Researcher: The target is a coiled coil domain-containing protein from Gimesia, with this sequence: MSRDAYVEKLKAQIDEWNAKLDQWEAKAREAEANTKISYERRLNELRQQRNEAQSKLDELQSAGEQAWEDLKSSAEKAFSDLQAGFERASSHFQ

The starting minibinder is: SRAERIRRRTAELRRQLAAARRAYRDLRRSPGPEAQELGELFASLIRQIQQLLRKLARGKLPARNVFRDNAREFHQLMEIYRALRRQ

Modeller: All the structures and binding effects we discuss come from computation, not measurement.

Researcher: What is the expected affinity change for the binder's E34D variant?

Modeller: None to speak of. In the binder's second helix, glutamate and the shorter aspartate both rest against target I37. Charge and contact are preserved, and the starting design remains the parent sequence, the one we build on.

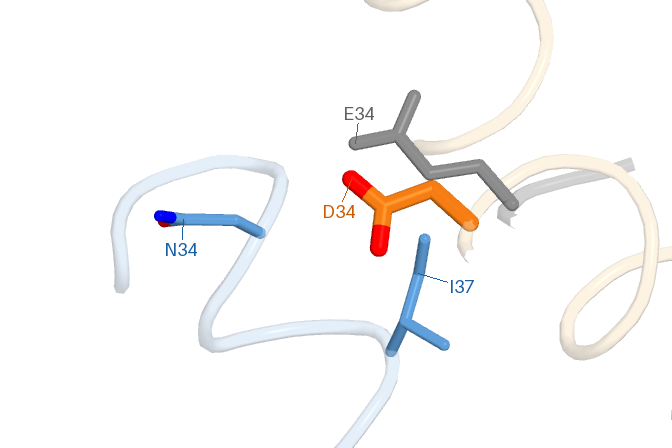
E34D is shown near target N34 and I37, with the old side chain gray, the new one orange and target residues blue. The close-ups each come from a single predicted structure, whose polar contacts are dashed; the discussion ignores those that don't recur across predictions.

Researcher: Is the D69S variant a stronger binder than the parent sequence?

Modeller: Yes, it is predicted to be stronger. D69, in the third helix, forms a salt bridge with target R50 but sits close to the target's acidic D22 and E25. Neutral serine hydrogen-bonds to R50, so it probably relieves repulsion while keeping a partner. D69S joins the parent sequence.

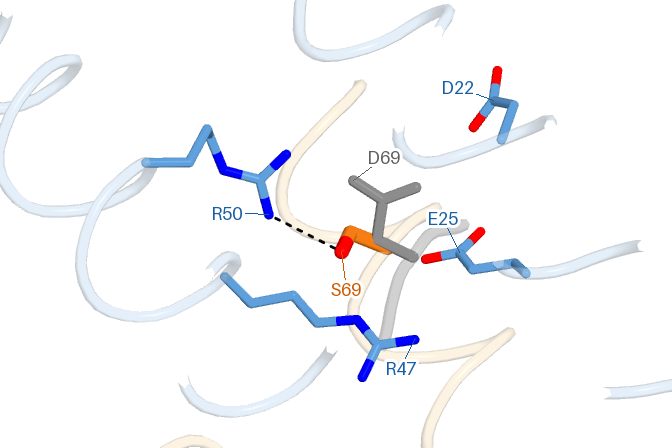
D69S is shown with target D22, E25, R47 and R50.

Researcher: What's R72Y likely to do to binding?

Modeller: Likely diminish it. R72, a turn further along, makes salt bridges with target D22 and E25. Tyrosine instead lies against target E25, R29 and E40, hydrogen-bonding to E40 and the backbone of E25. These contacts apparently cannot replace a positive charge at this acidic patch.

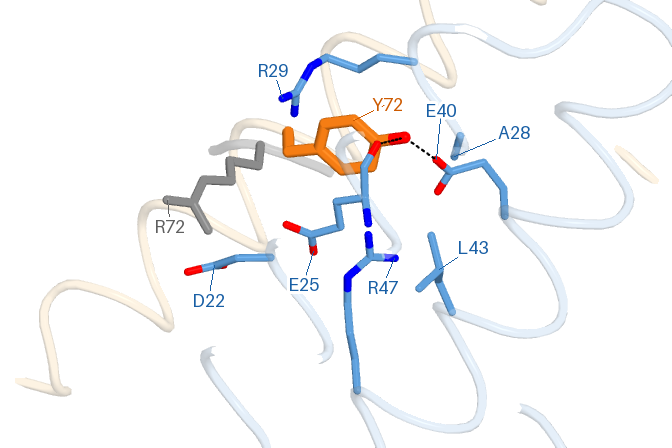
R72Y is shown with target residues including D22, E25, R29 and E40.

Researcher: Does the Q76G variant still hold onto the target as well as before?

Modeller: No, its modelled hold is weaker. Q76, in the third helix, hydrogen-bonds to the backbone of target A28 and leans on R29 and E40. Glycine only grazes E40 and may also loosen the helix. Binder R72 gains packing against target E25, evidently too little to compensate.

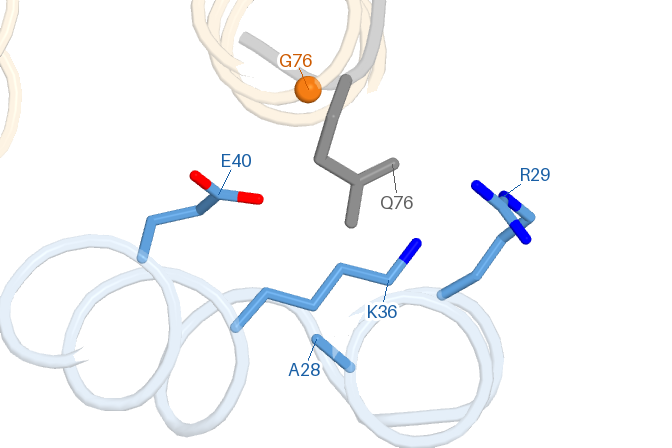
Q76G is shown with target A28, R29, K36 and E40.

Researcher: What affinity change is expected for I80E?

Modeller: A large decrease. I80, late in the third helix, nestles against target K36 and I37. With glutamate, the binder cannot be placed reliably. A charged group probably suits neither I37 nor the hydrocarbon stem of K36.

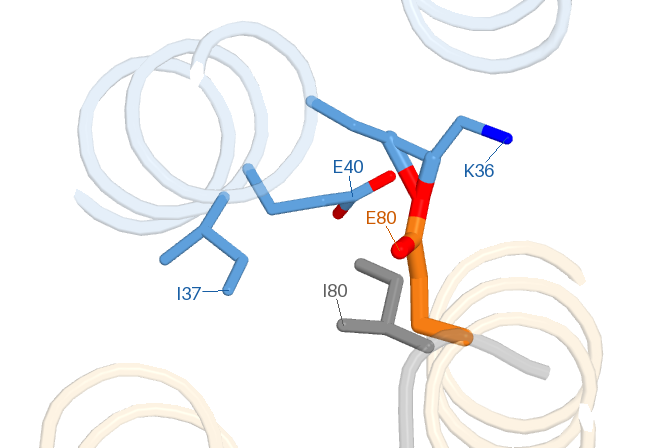
I80E is shown with target K36, I37 and E40.

Researcher: Does the E37W variant bind more strongly than the parent sequence?

Modeller: No, it is predicted to be far weaker. Binder E37, in the second helix, touches target I37 and forms a salt bridge with R41. Tryptophan contacts both but cannot pair with the charge, and its bulky ring may suit this partly polar spot poorly.

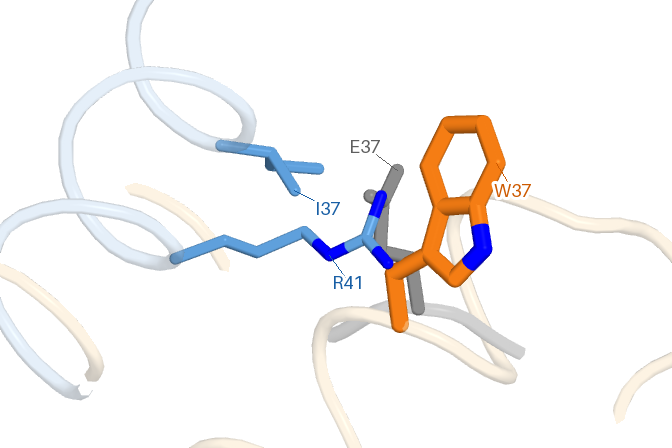
E37W is shown with target I37 and R41.

Researcher: What's E37L likely to do to binding?

Modeller: Likely diminish it, though less than tryptophan does. Leucine keeps the contact with target I37 but loses R41, which suggests that nonpolar packing alone is insufficient here.

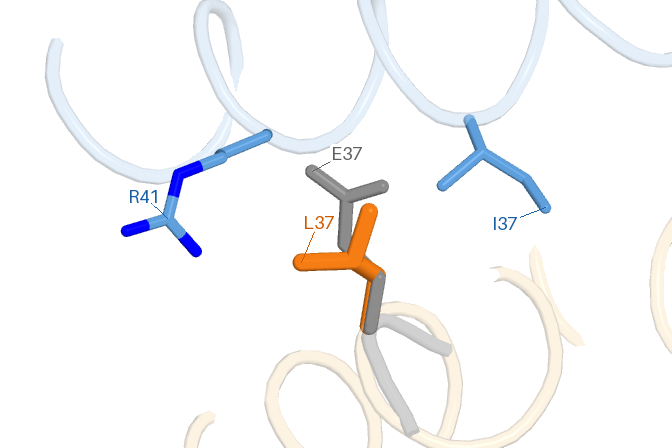
E37L is shown with target I37 and R41.

Researcher: Does the E34K variant hold on as well as the parent sequence?

Modeller: Yes, and even better, by prediction. Lysine still rests on target I37 and adds a hydrogen bond to target N34. Its long stem and terminal amine plausibly let it serve both neighbors. E34K is carried forward alongside D69S.

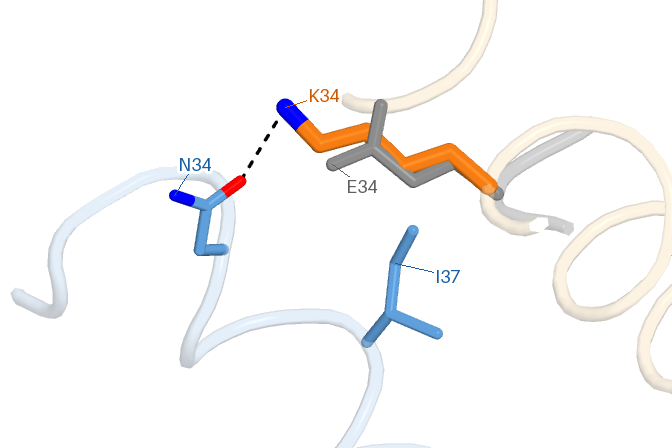
E34K is shown with target N34 and I37.

Researcher: What is the expected affinity change for the E73R variant?

Modeller: A large decrease. E73, in the third helix, lies against target R47 and forms a salt bridge with it. Arginine keeps the packing and hydrogen-bonds to target N44, but puts like charges together, the probable cause. Elsewhere, binder S44, A63 and S69 lose their respective contacts with target Q48, Q54 and R50, and binder R72 comes near the positive target R29.

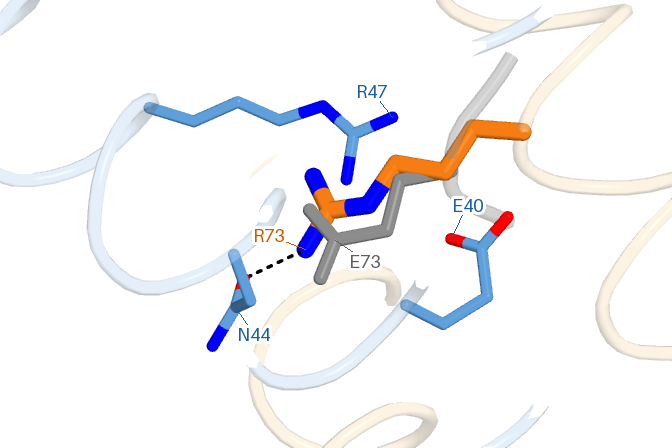
E73R is shown with target E40, N44 and R47.

Researcher: Is the I80F variant a stronger binder than the parent sequence?

Modeller: No, its computed binding is far weaker. Isoleucine's fit against target K36 and I37 gives way to an uncertain binding arrangement. Phenylalanine is hydrophobic too, so size and shape seem to matter as well.

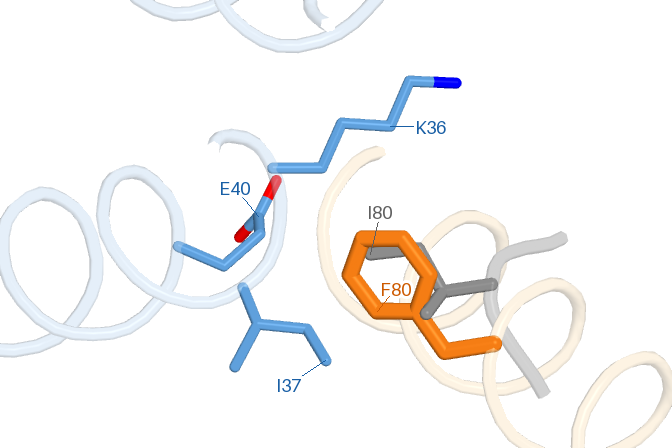
I80F is shown with target K36, I37 and E40.

Researcher: What are S44E and I80G together likely to do to binding?

Modeller: Likely diminish it greatly. In the parent sequence, S44 in the second helix hydrogen-bonds to target N44 and Q48, while I80 covers target K36 and I37. One replacement adds length and charge, and the other removes a side chain. No dependable complex emerges, and their effects cannot be separated.

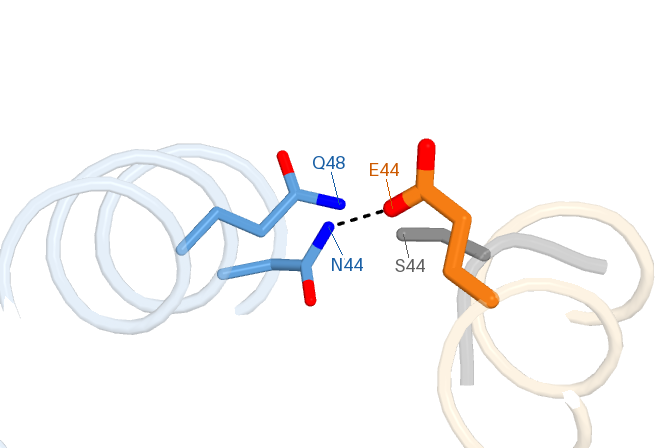
S44E is shown with target N44 and Q48.

Researcher: Does the K34I variant still hold onto the target as well as before?

Modeller: No, it is expected to hold on far less well. Isoleucine cannot make lysine's hydrogen bond to target N34, and the binder's placement is too uncertain to say whether it still meets I37. Glutamate and aspartate are tolerated without that bond, so the trouble may be lost polarity or the branched shape.

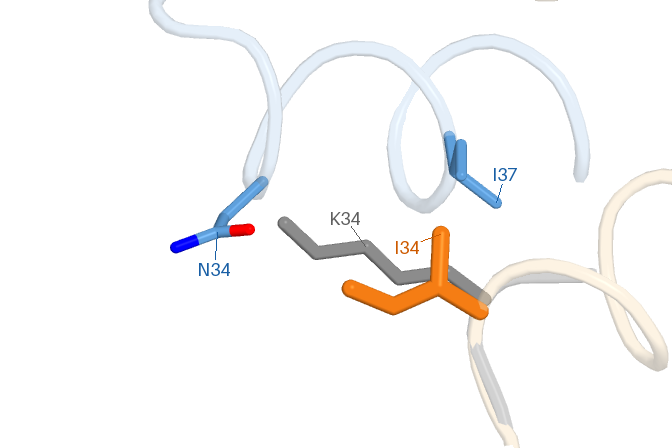
K34I is shown with target N34 and I37, with the variant laid onto the earlier design's pose.

Researcher: How is affinity expected to change with K55F?

Modeller: It is expected to fall. K55, late in the second helix, only brushes target S55, and phenylalanine finds no lasting partner on the target. The contacts don't explain this loss.

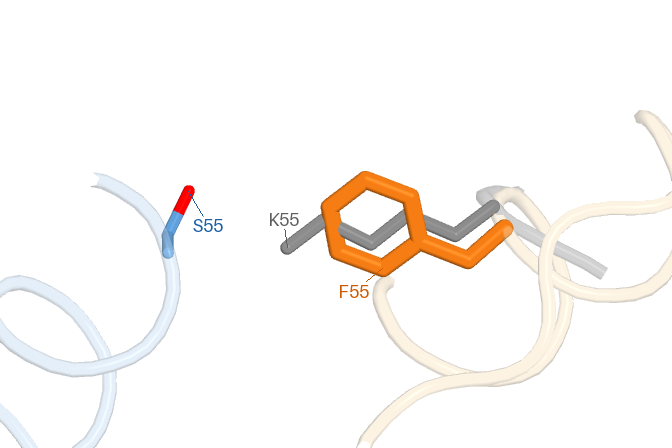
K55F is shown with target S55.

Researcher: Is the E37Q variant a stronger binder than the parent sequence?

Modeller: No, it is predicted to be about equivalent. In the current parent sequence, E37 rests on target I37 without the earlier salt bridge to R41, and glutamine just skims both. Set beside leucine and tryptophan, this suggests that a polar side chain of this size matters more than its charge. E37 stays.

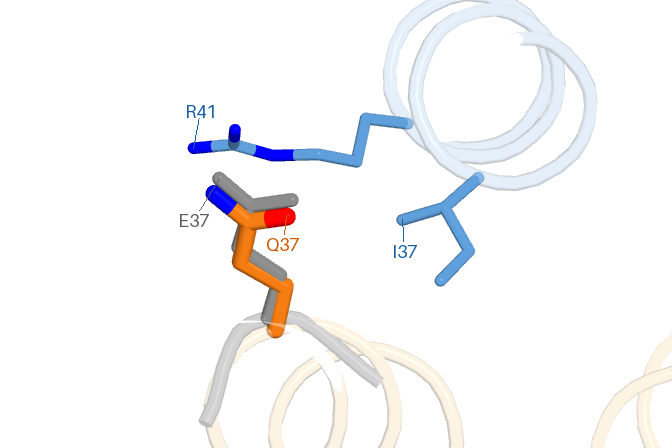
E37Q is shown with target I37 and R41.

Researcher: What's E37L combined with L41I likely to do to binding?

Modeller: Likely diminish it sharply. Binder E37 meets target I37, and L41, a turn along the second helix, lies across target E40, R41 and N44. The variant has no trustworthy bound position. Isoleucine's branching near the backbone may disturb that packing, but L41I is not seen alone, and E37L is already unfavorable in an earlier parent sequence.

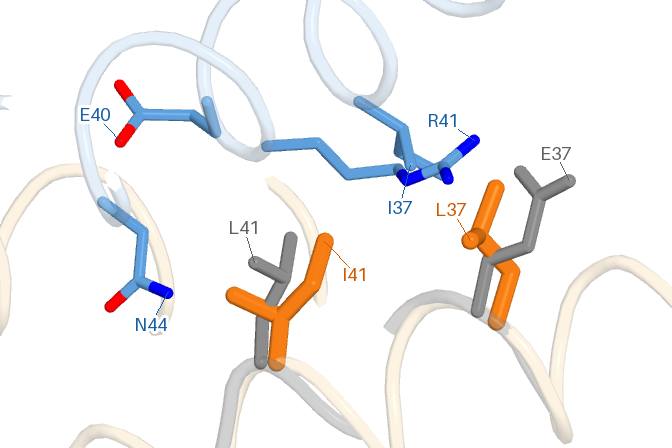
L41I and E37L are shown with target I37, E40, R41 and N44, with the variant laid onto the earlier design's pose.

Researcher: Does the I80P variant keep its hold on the target?

Modeller: No, its predicted hold is much weaker. How it would dock is unclear. Proline probably spoils isoleucine's packing on target K36 and I37 and, lacking a backbone amide hydrogen, may also disrupt the third helix.

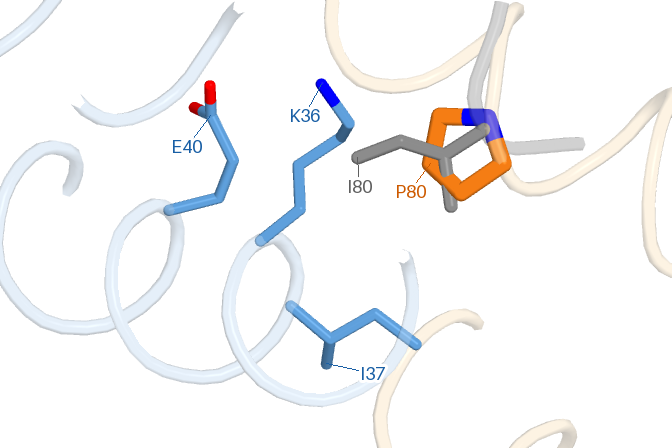
I80P is shown with target K36, I37 and E40.

Researcher: What is the expected affinity change for S44M with Q76K?

Modeller: A large decrease, with no convincing placement on the target. Methionine cannot reproduce serine's hydrogen bonds to target N44 and Q48. Lysine puts a positive charge where glutamine meets target A28, E40 and the positive R29. Either replacement, or both, could be responsible.

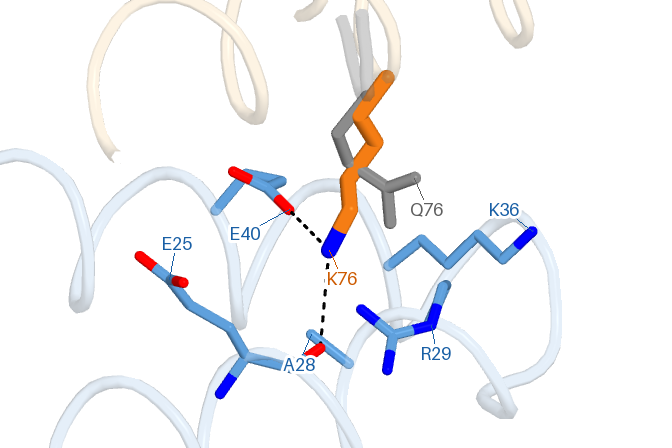
Q76K is shown with target E25, A28, R29, K36 and E40.

Researcher: Is the variant with F67A and E79S a stronger binder than the parent sequence?

Modeller: Yes, it is predicted to be far stronger. Both positions lie in the third helix, and neither contacts the target consistently, before or after. The gains appear nearby: binder N65 hydrogen-bonds to target Q54, binder V66 packs against Q54, and binder Q76 hydrogen-bonds to target E40. Smaller side chains may let the helix settle differently, but neither replacement can be credited alone. Both are kept.

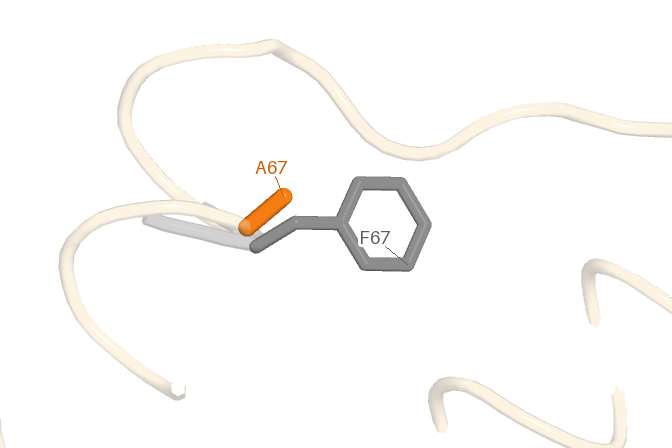
F67A is shown, with no target residue close enough to be drawn.

Researcher: Which design is best overall?

Modeller: The one carrying E34K, F67A, D69S and E79S, which is predicted to bind far better than the start, with a confidently modelled interface. Its sequence is: SRAERIRRRTAELRRQLAAARRAYRDLRRSPGPKAQELGELFASLIRQIQQLLRKLARGKLPARNVARSNAREFHQLMSIYRALRRQ

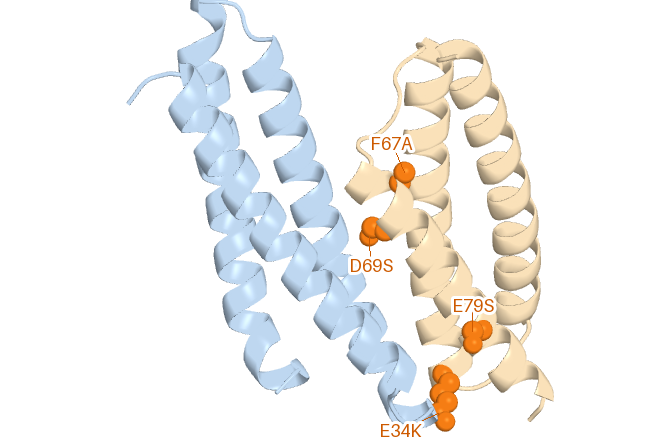
The whole final complex is shown with the target pale blue, the binder pale orange and side chains that differ from the start as orange spheres.

Researcher: What does this target want from a binder?

Modeller: Along the binder's third helix, the predictions favor matched charges: arginine at 72 for target D22 and E25, glutamate at 73 for target R47, and a small neutral serine at 69, where target R50 has acidic neighbors. They favor glutamine at 76 for target R29 and E40, and isoleucine at 80 against target K36 and I37. Binder A63, N65, V66 and L77 add contacts, though alternatives there are unexplored. Small residues at 67 and 79 are favored as a pair.

On the second helix, the predictions favor lysine at 34 to reach target N34 and I37, and a polar glutamate or glutamine at 37. Binder L41 supplies packing and S44 hydrogen bonds, although their replacements appear only in double variants.

They argue against a positive charge at 73, tyrosine at 72, glycine at 76, hydrophobic replacements at 34, 37 or 55, and an acidic, aromatic or helix-breaking residue at 80.